The binder covered a surface of GrpE, a protein from Eubacteriales, that had two parts: a helical face mixing aromatic and polar side chains, and a neighbouring group of strands bearing aliphatic and acidic ones. The binder was a nanobody of 114 residues, numbered here sequentially rather than by an antibody scheme. All structures and outcomes below were computed, and none was measured in an assay.

Target sequence: MLSEGDEVKKELNIQDLLQVMVSMKSDLKTINKNSKKSIMSIESLKEDLHRNSKENFKLKKEIEEKKANEIKIYRKIILILDQIDSFHKFILTLDNEEFSHNLEIMKKVIRKEISEINLVEIKSMGELFNPELHKCIAVEEDQSRESKEIISVIEKGYMFRGRVIRPASVIIAR

Starting nanobody: QVQLVETGGGLVQPGGSLRLSCTASGFNFTSNVMTWYRQAPGKQRELVAVIATGLGLTNYTDSVRGRFTISRDNTKNMVYLQMNSLKPEDTAVYYCNVLGFNSWGQGTQVTVSS

The two are predicted to dock like this:
């Protein structure tokens, strides 16, 4: 007594198992192929990251060199401004109003030009002493002035883009 | 702290010469205008000579022009006053200073007398 339903069911179950095994083998091949692609992509990204890191370091070094050279230039400009200031003080000793007036006009023009390159004189005369902006080189007794008020500027100070290049050298009241 | 020390004064006969020296410290000497003043007994202190930095421009009060020479040595932070053809009216205490500073050293006495 043959049970075709039972043998058909058993043959179908064996055929289904074989079909699943074939499908699993195919899926494993696909997974392995995709894994190899991912590894190659990761290695490519690692190479790109290394190259970008190297270029970033080179660019940072170049930026620091340019900043250092820029500061050197502004320090030279400040030395030139010191000579002009010394000349102005000398002209004032000649007691000539025309020379003094013309020189004051020239200094206003110079102040405007240097401000356009972000070089600004530190406000000092009549201000309270600030150790971040000023260097005290002497103290004088002057009871008519506020304590630590700047009463003389011996050497002008300058800022570049809000950074102190040289503090002002000042005399303060006690 | 600004310090100014004058030396080289003394007693000299009319027509004689002296050289005054000033040692400066406590500030940026090379960027500042330096001066000599004098004060005779009973008189106000007066400017005698001035020297600018950089170009070495000089000026003098009329009574000493041609007889006195101001000079500076930026490597030694020193200012000098060469006084020639001295007259009795040059008798005074001589002071050096930084232009714009209102404190004075002891000065150096110059006496021109026969």
């Amino acid at each position: 007594m043959l049970s075709e339903g039972d043998e058909v069911k058993k043959e179908l179950n064996i055929q289904d198992l074989l079909q699943v095994m074939v499908s699993m083998k195919s899926d494993l091949k696909t997974i392995n192929k995709n894994s190899k692609k991912s590894i190659m992509s990761i290695e490519s990204l690692k190479e790109d990251l290394h190259r970008n890191s190297k270029e970033n370091f080179k660019l940072k070094k170049e930026i620091e060199e340019k900043k250092a050279n820029e500061i050197k230039i502004y320090r030279k400009i400040i030395l030139i401004l010191d000579q002009i200031d010394s000349f102005h003080k000398f002209i004032l000793t000649l007691d000539n109003e025309e020379f003094s007036h013309n020189l004051e006009i020239m200094k206003k023009v110079i102040r405007k030009e240097i401000s356009e390159i972000n070089l600004v004189e530190i406000k000092s005369m009549g201000e309270l002493f600030n150790p971040e902006l000023h260097k005290c080189i002497a103290v004088e007794e002057d009871q008519s002035r506020e304590s630590k008020e700047i009463i003389s500027v011996i050497e002008k100070g300058y800022m570049f883009r809000g950074r102190v290049i040289r503090p002002a050298s000042v005399i303060i009241a006690r | 702290q600004v310090q100014l020390v004058e030396t080289g004064g003394g007693l000299v006969q009319p027509g004689g010469s002296l050289r005054l020296s000033c040692t400066a410290s406590g500030f940026n000497f090379t960027s500042n205008v330096m001066t000599w003043y004098r004060q005779a007994p009973g008189k106000q202190r007066e400017l005698v000579a001035v020297i600018a930095t950089g170009l070495g421009l000089t000026n003098y009060t009329d009574s000493v022009r041609g007889r006195f020479t101001i000079s500076r040595d930026n490597t030694k932070n020193m200012v000098y006053l060469q006084m020639n053809s001295l007259k009795p009216e040059d008798t005074a205490v001589y002071y050096c200073n930084v232009l714009g500073f209102n404190s004075w050293g002891q000065g150096t006495q110059v006496t021109v007398s026969s």

In the starting design, CDR2 lay along the target's helical face around F87 and F90, CDR3 reached mainly to the target's strands near E140 and I154, and CDR1 touched both regions. Each variant was made from the best design so far, the current lead, and compared with it.

The first variant combined L55→I in CDR2 with N102→D in CDR3. L55 had no steady contact with the target, whereas N102 made a backbone hydrogen bond to target E140. If tested, the pair would be expected to fall behind the starting design. The variant could not be placed reliably on the target. An aspartate beside E140 may have been repelled, although the mutations were not separated.

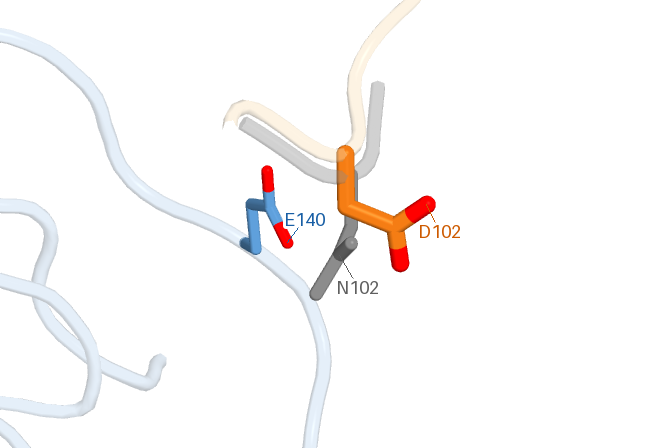
N102→D near target E140, with the old side chain in gray, the new one in orange and target residues in blue. In every panel, a dashed line is a polar contact in that particular model; the text counts only contacts that most of the models share.

Next came T53→V and F101→Y. T53 in CDR2 made a backbone hydrogen bond to target S86, and F101 in CDR3 rested against target A138, E140 and I171. Predicted binding was about the same, and the starting design remained the lead. Both new residues kept the old contacts, suggesting that neither the hydroxyl removed at 53 nor the one added at 101 mattered much.

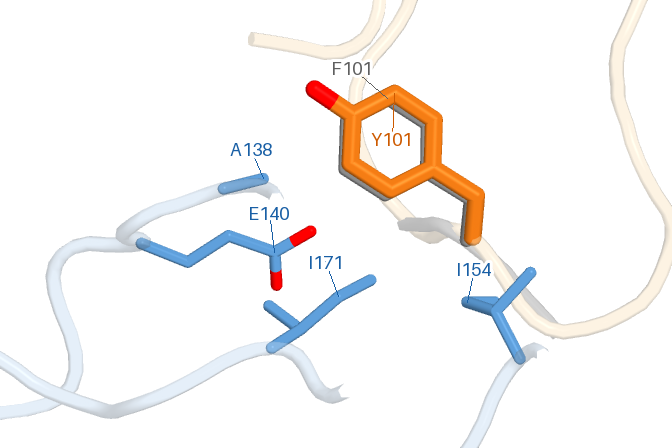
F101→Y among target A138, E140, I154 and I171.

L55→R was then paired with G100→A, which replaced a CDR3 glycine hydrogen-bonded through its backbone to target S152. Given these mutations, binding was expected to diminish. No dependable binding mode emerged. Glycine may allow a close approach to the strand that even a methyl group obstructs, but the arginine could also have been responsible.

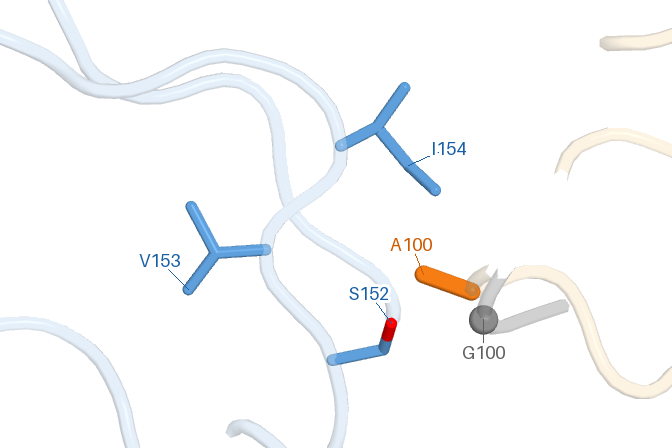
G100→A beside target S152, V153 and I154.

L57→N changed a CDR2 leucine that lay against target F87 and F90. This was a predicted loss for binding. The position of the binder became uncertain, plausibly because a short, polar amide offered these aromatic rings too little nonpolar surface.

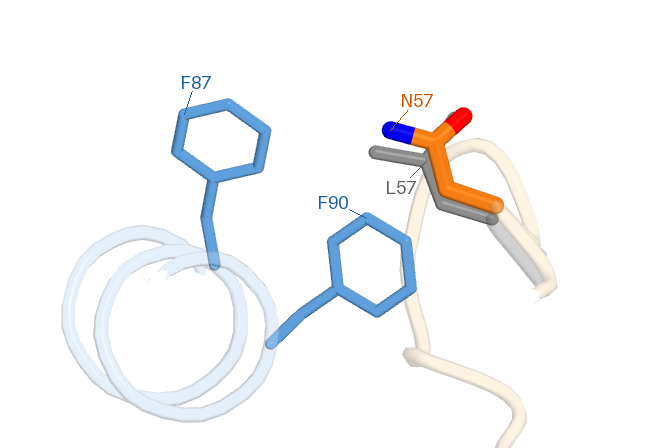
L57→N with target F87 and F90.

A52→L and G54→A were introduced together in CDR2, where A52 touched target F90 and the backbone of G54 bonded to target Q83. After these mutations the predicted affinity was higher, and the variant became the current lead. L52 spread across target S86, F87 and F90, and binder V33 shifted from S86 to F90. A54 only grazed Q83, and binder S31 lost its hydrogen bond to target E155. Fuller coverage of the aromatic patch probably outweighed the lost bonds, though neither mutation was examined alone.

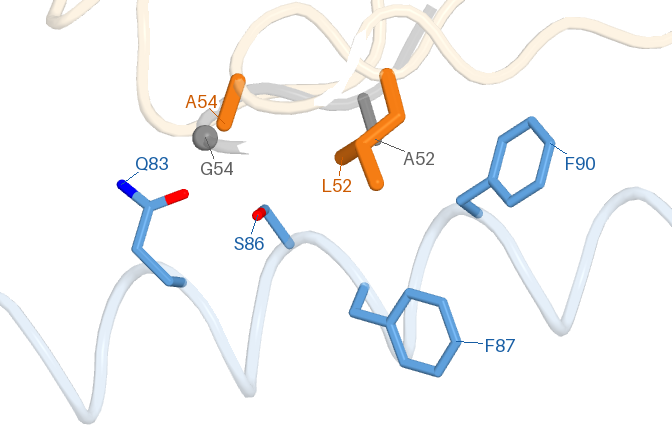
A52→L and G54→A against target Q83, S86, F87 and F90.

The following variant carried S31→Y and N59→K. S31 in CDR1 now only brushed target D82, Q83 and S86, while N59 in CDR2 touched target L94. In a test, this variant would be expected to come out ahead, and it became the lead. Y31 settled against D82 and Q83. K59 ran along target F90, T93 and L94 and hydrogen-bonded to the backbone of T93, while binder N102 gained a further bond to target E140. Both longer side chains appeared to reach surface that their predecessors had left largely uncovered.

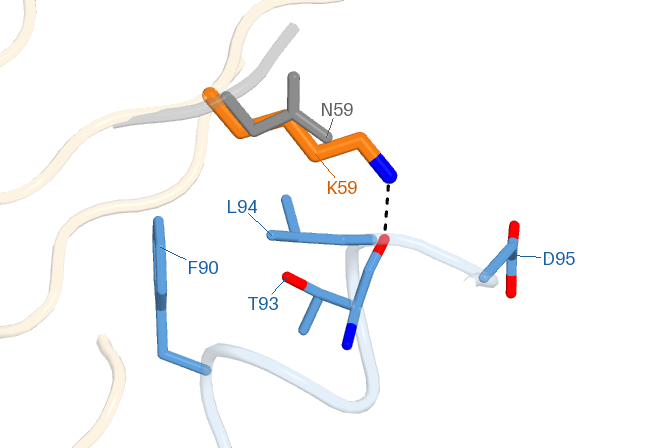
N59→K alongside target F90, T93, L94 and D95.

L55→N altered a leucine that by then made glancing contact with target Q83 and F87. It left predicted binding essentially unchanged and was not retained. N55 had no steady contact, and the extra bond from binder N102 to target E140 disappeared. Position 55 therefore seemed peripheral, which cast some suspicion on the accompanying N102→D and G100→A in the earlier variants.

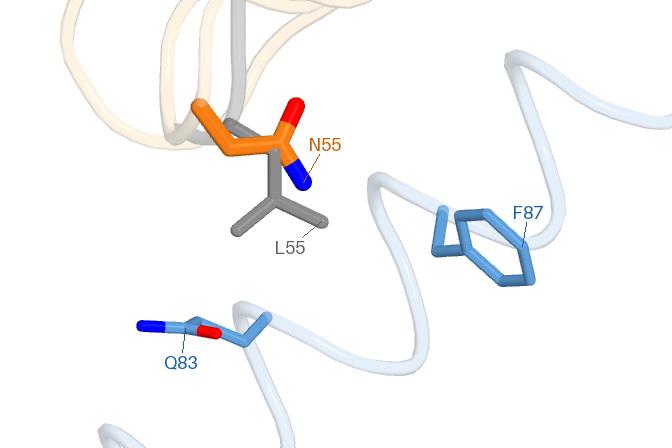
L55→N near target Q83 and F87.

L52→I was combined with G100→E, altering both the leucine over target S86, F87 and F90 and the glycine bonded to target S152. The modelled binding was greatly diminished. No reliable complex was obtained. Isoleucine branches close to the backbone and may have fitted the helix poorly, while glutamate brought bulk and negative charge to a strand region that was already acidic. Either could account for the result.

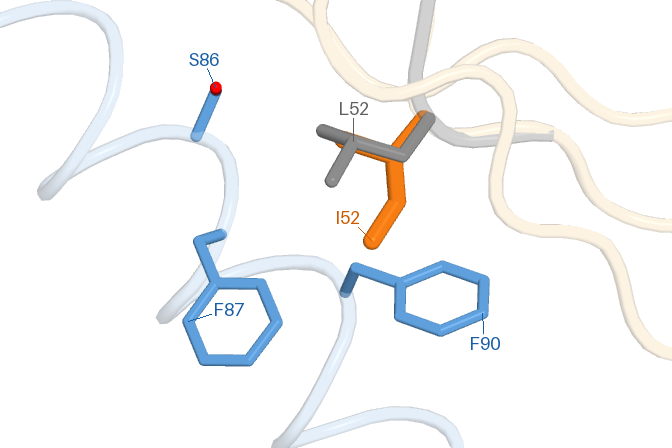
L52→I, laid onto the pose of the earlier design, with target S86, F87 and F90.

L52→F and L57→Y put aromatic rings in place of the two leucines that shared target F87 and F90. Together they amounted to a large predicted loss. The new residues touched the same target residues as the old, and the only contact lost was between binder N28 and target E155. The contacts did not explain so large an effect, although two rigid rings may have crowded the patch.

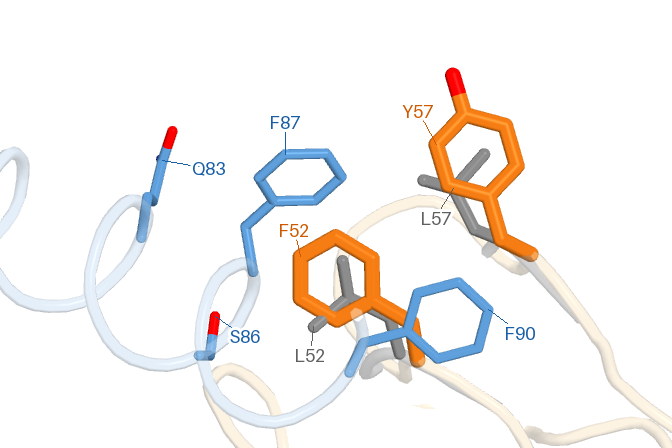
L52→F and L57→Y facing target Q83, S86, F87 and F90.

In CDR1, Y31→T and V33→I replaced the tyrosine against target D82 and Q83 and the valine against target K89 and F90. Afterwards the predicted affinity was much lower. The binder had no well-defined placement. Threonine presumably lacked the reach of tyrosine, and isoleucine may have been too large for its site, but their effects could not be told apart.

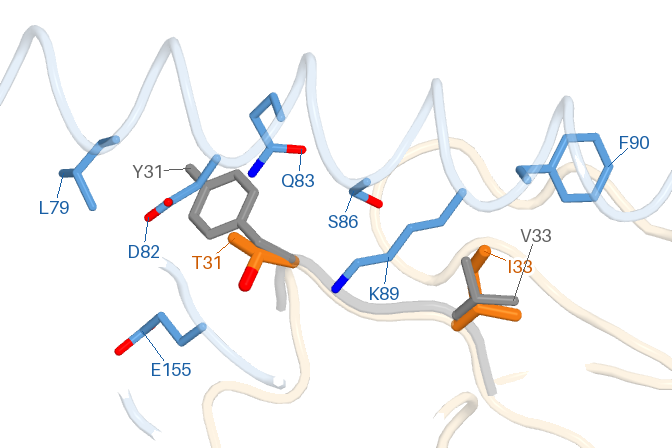
Y31→T and V33→I with target D82, Q83, K89, F90 and nearby residues.

K59→N was made together with N102→D. The lysine had contacted target F90, T93 and L94, and the asparagine had bonded to target E140. If assayed, the variant would be expected to trail the lead. N59 still touched F90 and L94 but lost the bond to T93, which binder V50 now contacted. D102 kept its backbone bond but placed a negative charge close to E140. Shorter reach and charge repulsion were both plausible causes, and the latter would also fit the first variant.

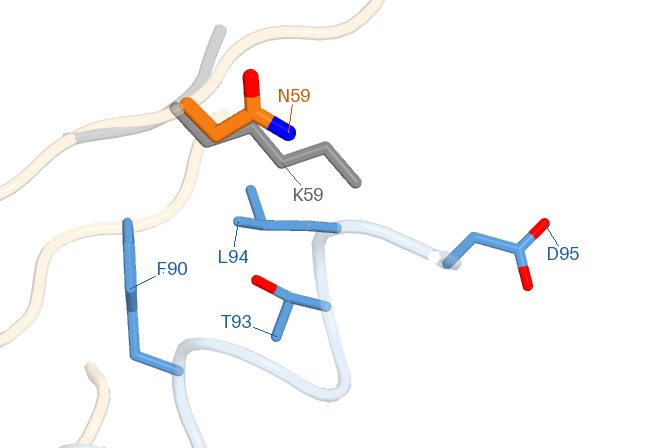
K59→N beside target F90, T93, L94 and D95.

S103→Y enlarged a CDR3 serine that only just reached target E140. The mutation made the binder worse in prediction. Y103 gained a backbone hydrogen bond to E140, but binder N28 lost contact with target E155. The ring may have displaced the binder enough to cost more than the new bond supplied.

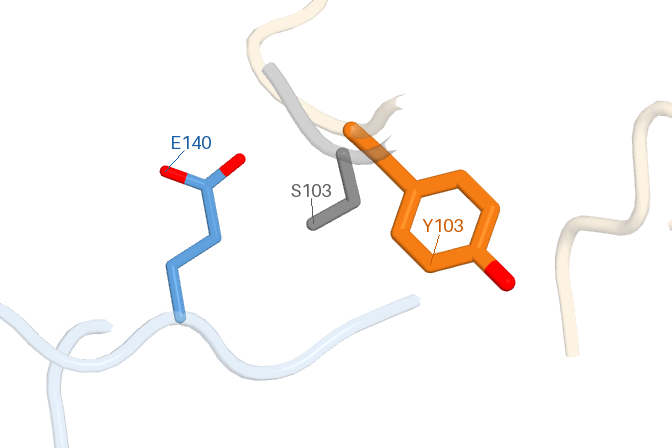
S103→Y next to target E140.

F101→A and N102→H then changed the phenylalanine lying on target A138, E140 and I171 and the adjacent asparagine bonded to E140. Given this pair, binding was expected to improve, and the variant became the lead. A101 made only faint contacts, and H102 kept just the backbone bond. Elsewhere, however, binder N32 bonded to the backbone of target I154, binder V98 came against I154, and binder S103 bonded to E140. Removing the ring may have let the loops sit closer to the strands, although the histidine could have contributed too.

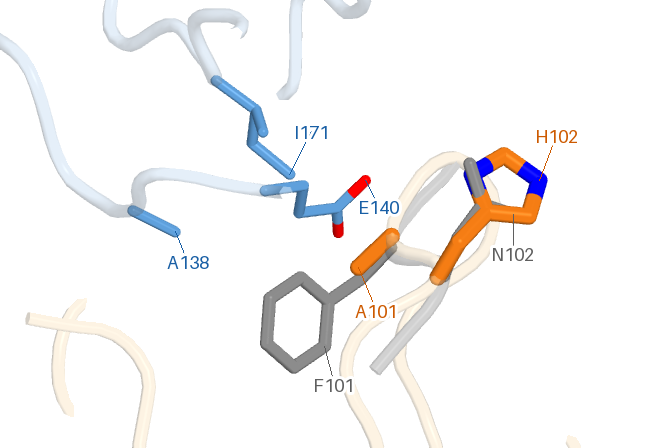
F101→A and N102→H with target A138, E140 and I171.

G26→S added a small side chain to a CDR1 glycine that skimmed target I137. This represented a large loss in modelled binding. S26 touched I137 just as lightly, but framework residue V2 lost both its backbone hydrogen bond and its nonpolar contact with I137, and binder F27 left target I154. Glycine probably permitted a backbone shape that held these neighbours in place.

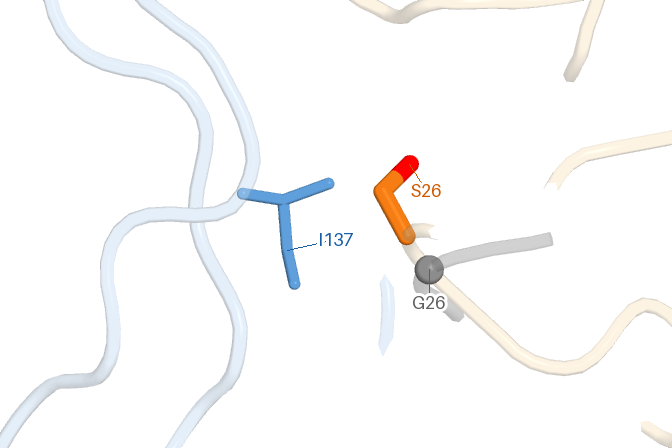
G26→S near target I137.

K59→Y was paired with L99→F. K59 lay along target T93 and L94 and bonded to the T93 backbone, while L99 in CDR3 leaned on target K89. After these mutations the predicted affinity was far lower. Y59 touched target F90 and L94 without that hydrogen bond, F99 extended from K89 to target L92 and T93, and binder V50 also met T93. The added nonpolar contact brought no net benefit, perhaps because the lysine's bond was missing or the rings fitted badly.

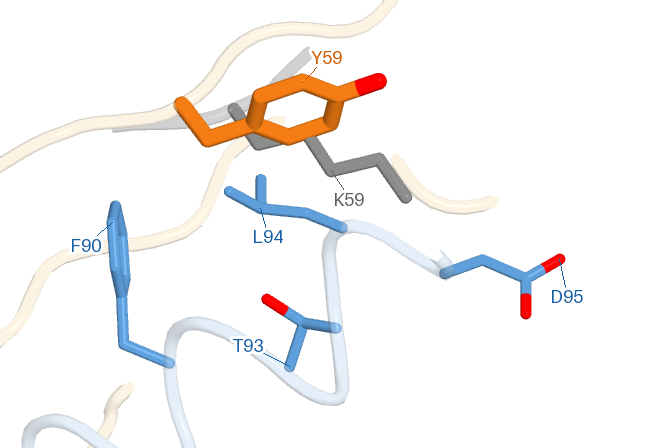
K59→Y against target F90, T93, L94 and D95.

The same two positions were changed again with K59→V and L99→K. In a test, this variant would be expected to fall far behind the lead. Its orientation on the target was unresolved. Valine could not supply the side-chain bond to target T93, and a lysine at 99 may have been repelled by target K89. Every replacement of K59 had now fared worse, but always in company with another mutation.

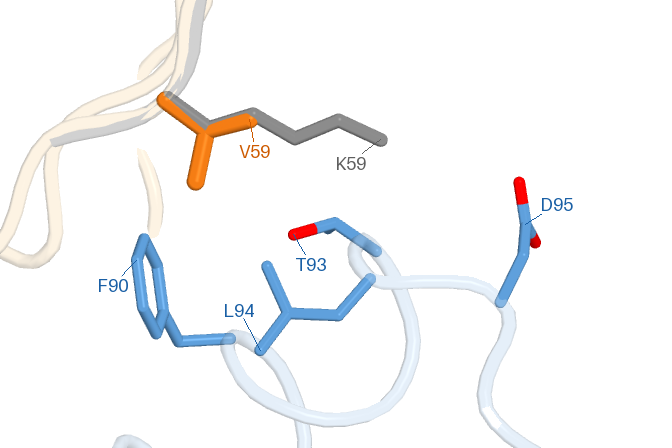
K59→V, laid onto the pose of the earlier design, with target F90, T93, L94 and D95.

L57→R returned to the leucine lying against target F87 and F90. It made the binder better in prediction and was adopted into the lead. R57 stayed against F90 but no longer touched F87, so the contacts alone did not account for the gain. Arginine can lay its long chain and flat, charged head along an aromatic ring, which might explain why it suited a site where the shorter asparagine had not.

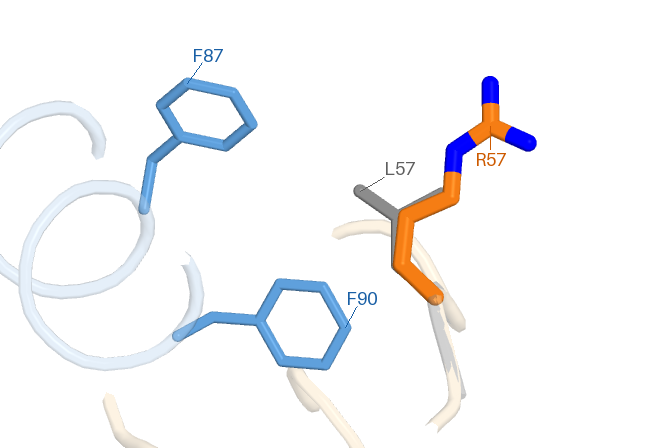
L57→R with target F87 and F90.

Y31→R replaced the tyrosine resting on target D82 and Q83. Given this mutation, binding was expected to be roughly unaltered, and Y31 was kept. R31 touched target L79 and formed salt bridges with target D82 and E155, but it also approached the like charge of target R166. Binder F27 lost contact with target I154, and binder N32 lost its bonds to target K89 and I154. These gains and losses apparently cancelled.

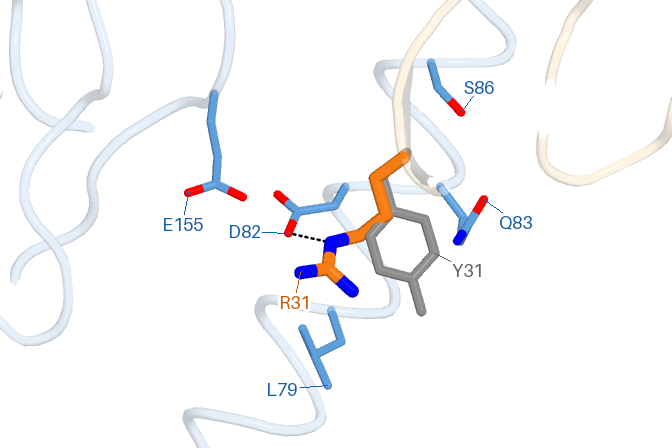
Y31→R among target L79, D82, Q83, S86 and E155.

The best design overall was thus the lead obtained with L57→R, which also carried S31→Y, A52→L, G54→A, N59→K, F101→A and N102→H. Its predicted binding was far better than that of the starting design, and its interface was modelled with confidence.

Final nanobody: QVQLVETGGGLVQPGGSLRLSCTASGFNFTYNVMTWYRQAPGKQRELVAVILTALGRTKYTDSVRGRFTISRDNTKNMVYLQMNSLKPEDTAVYYCNVLGAHSWGQGTQVTVSS

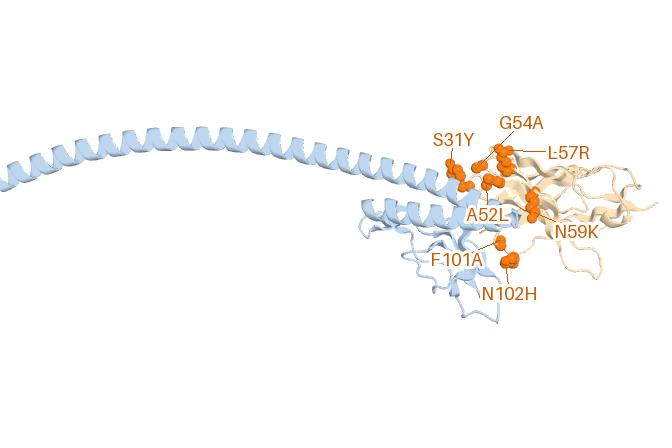
The whole final complex, with the target in pale blue, the binder in pale orange and the side chains that differ from the start as orange spheres.

On the helical face, the predictions favored surrounding target F90 with aliphatic side chains at binder positions 33, 50 and 52, together with arginine at 57. They favored lysine at 59, which bonded to the backbone of target T93 and, in the final design, formed a salt bridge with target D95. Leucine at 99 served against target K89, and a long residue at 31, either tyrosine or arginine, against target D82.

On the strands, the predictions favored close backbone contact: binder V2 with target I137, N32 with I154, G100 with S152, and H102 and S103 with E140. Binder F27 and V98 covered target I154, and binder N28 bonded to target E155. This arrangement went with glycine at 26 and 100, and with alanine at 101 beside histidine at 102. The clearest changes to avoid, each having been made alone, were serine at 26, asparagine at 57 and tyrosine at 103. Evidence from paired mutations also argued, less firmly, against acidic residues at 100 and 102, aromatic rings at 52, 57, 59 and 99, and a positive charge facing target K89.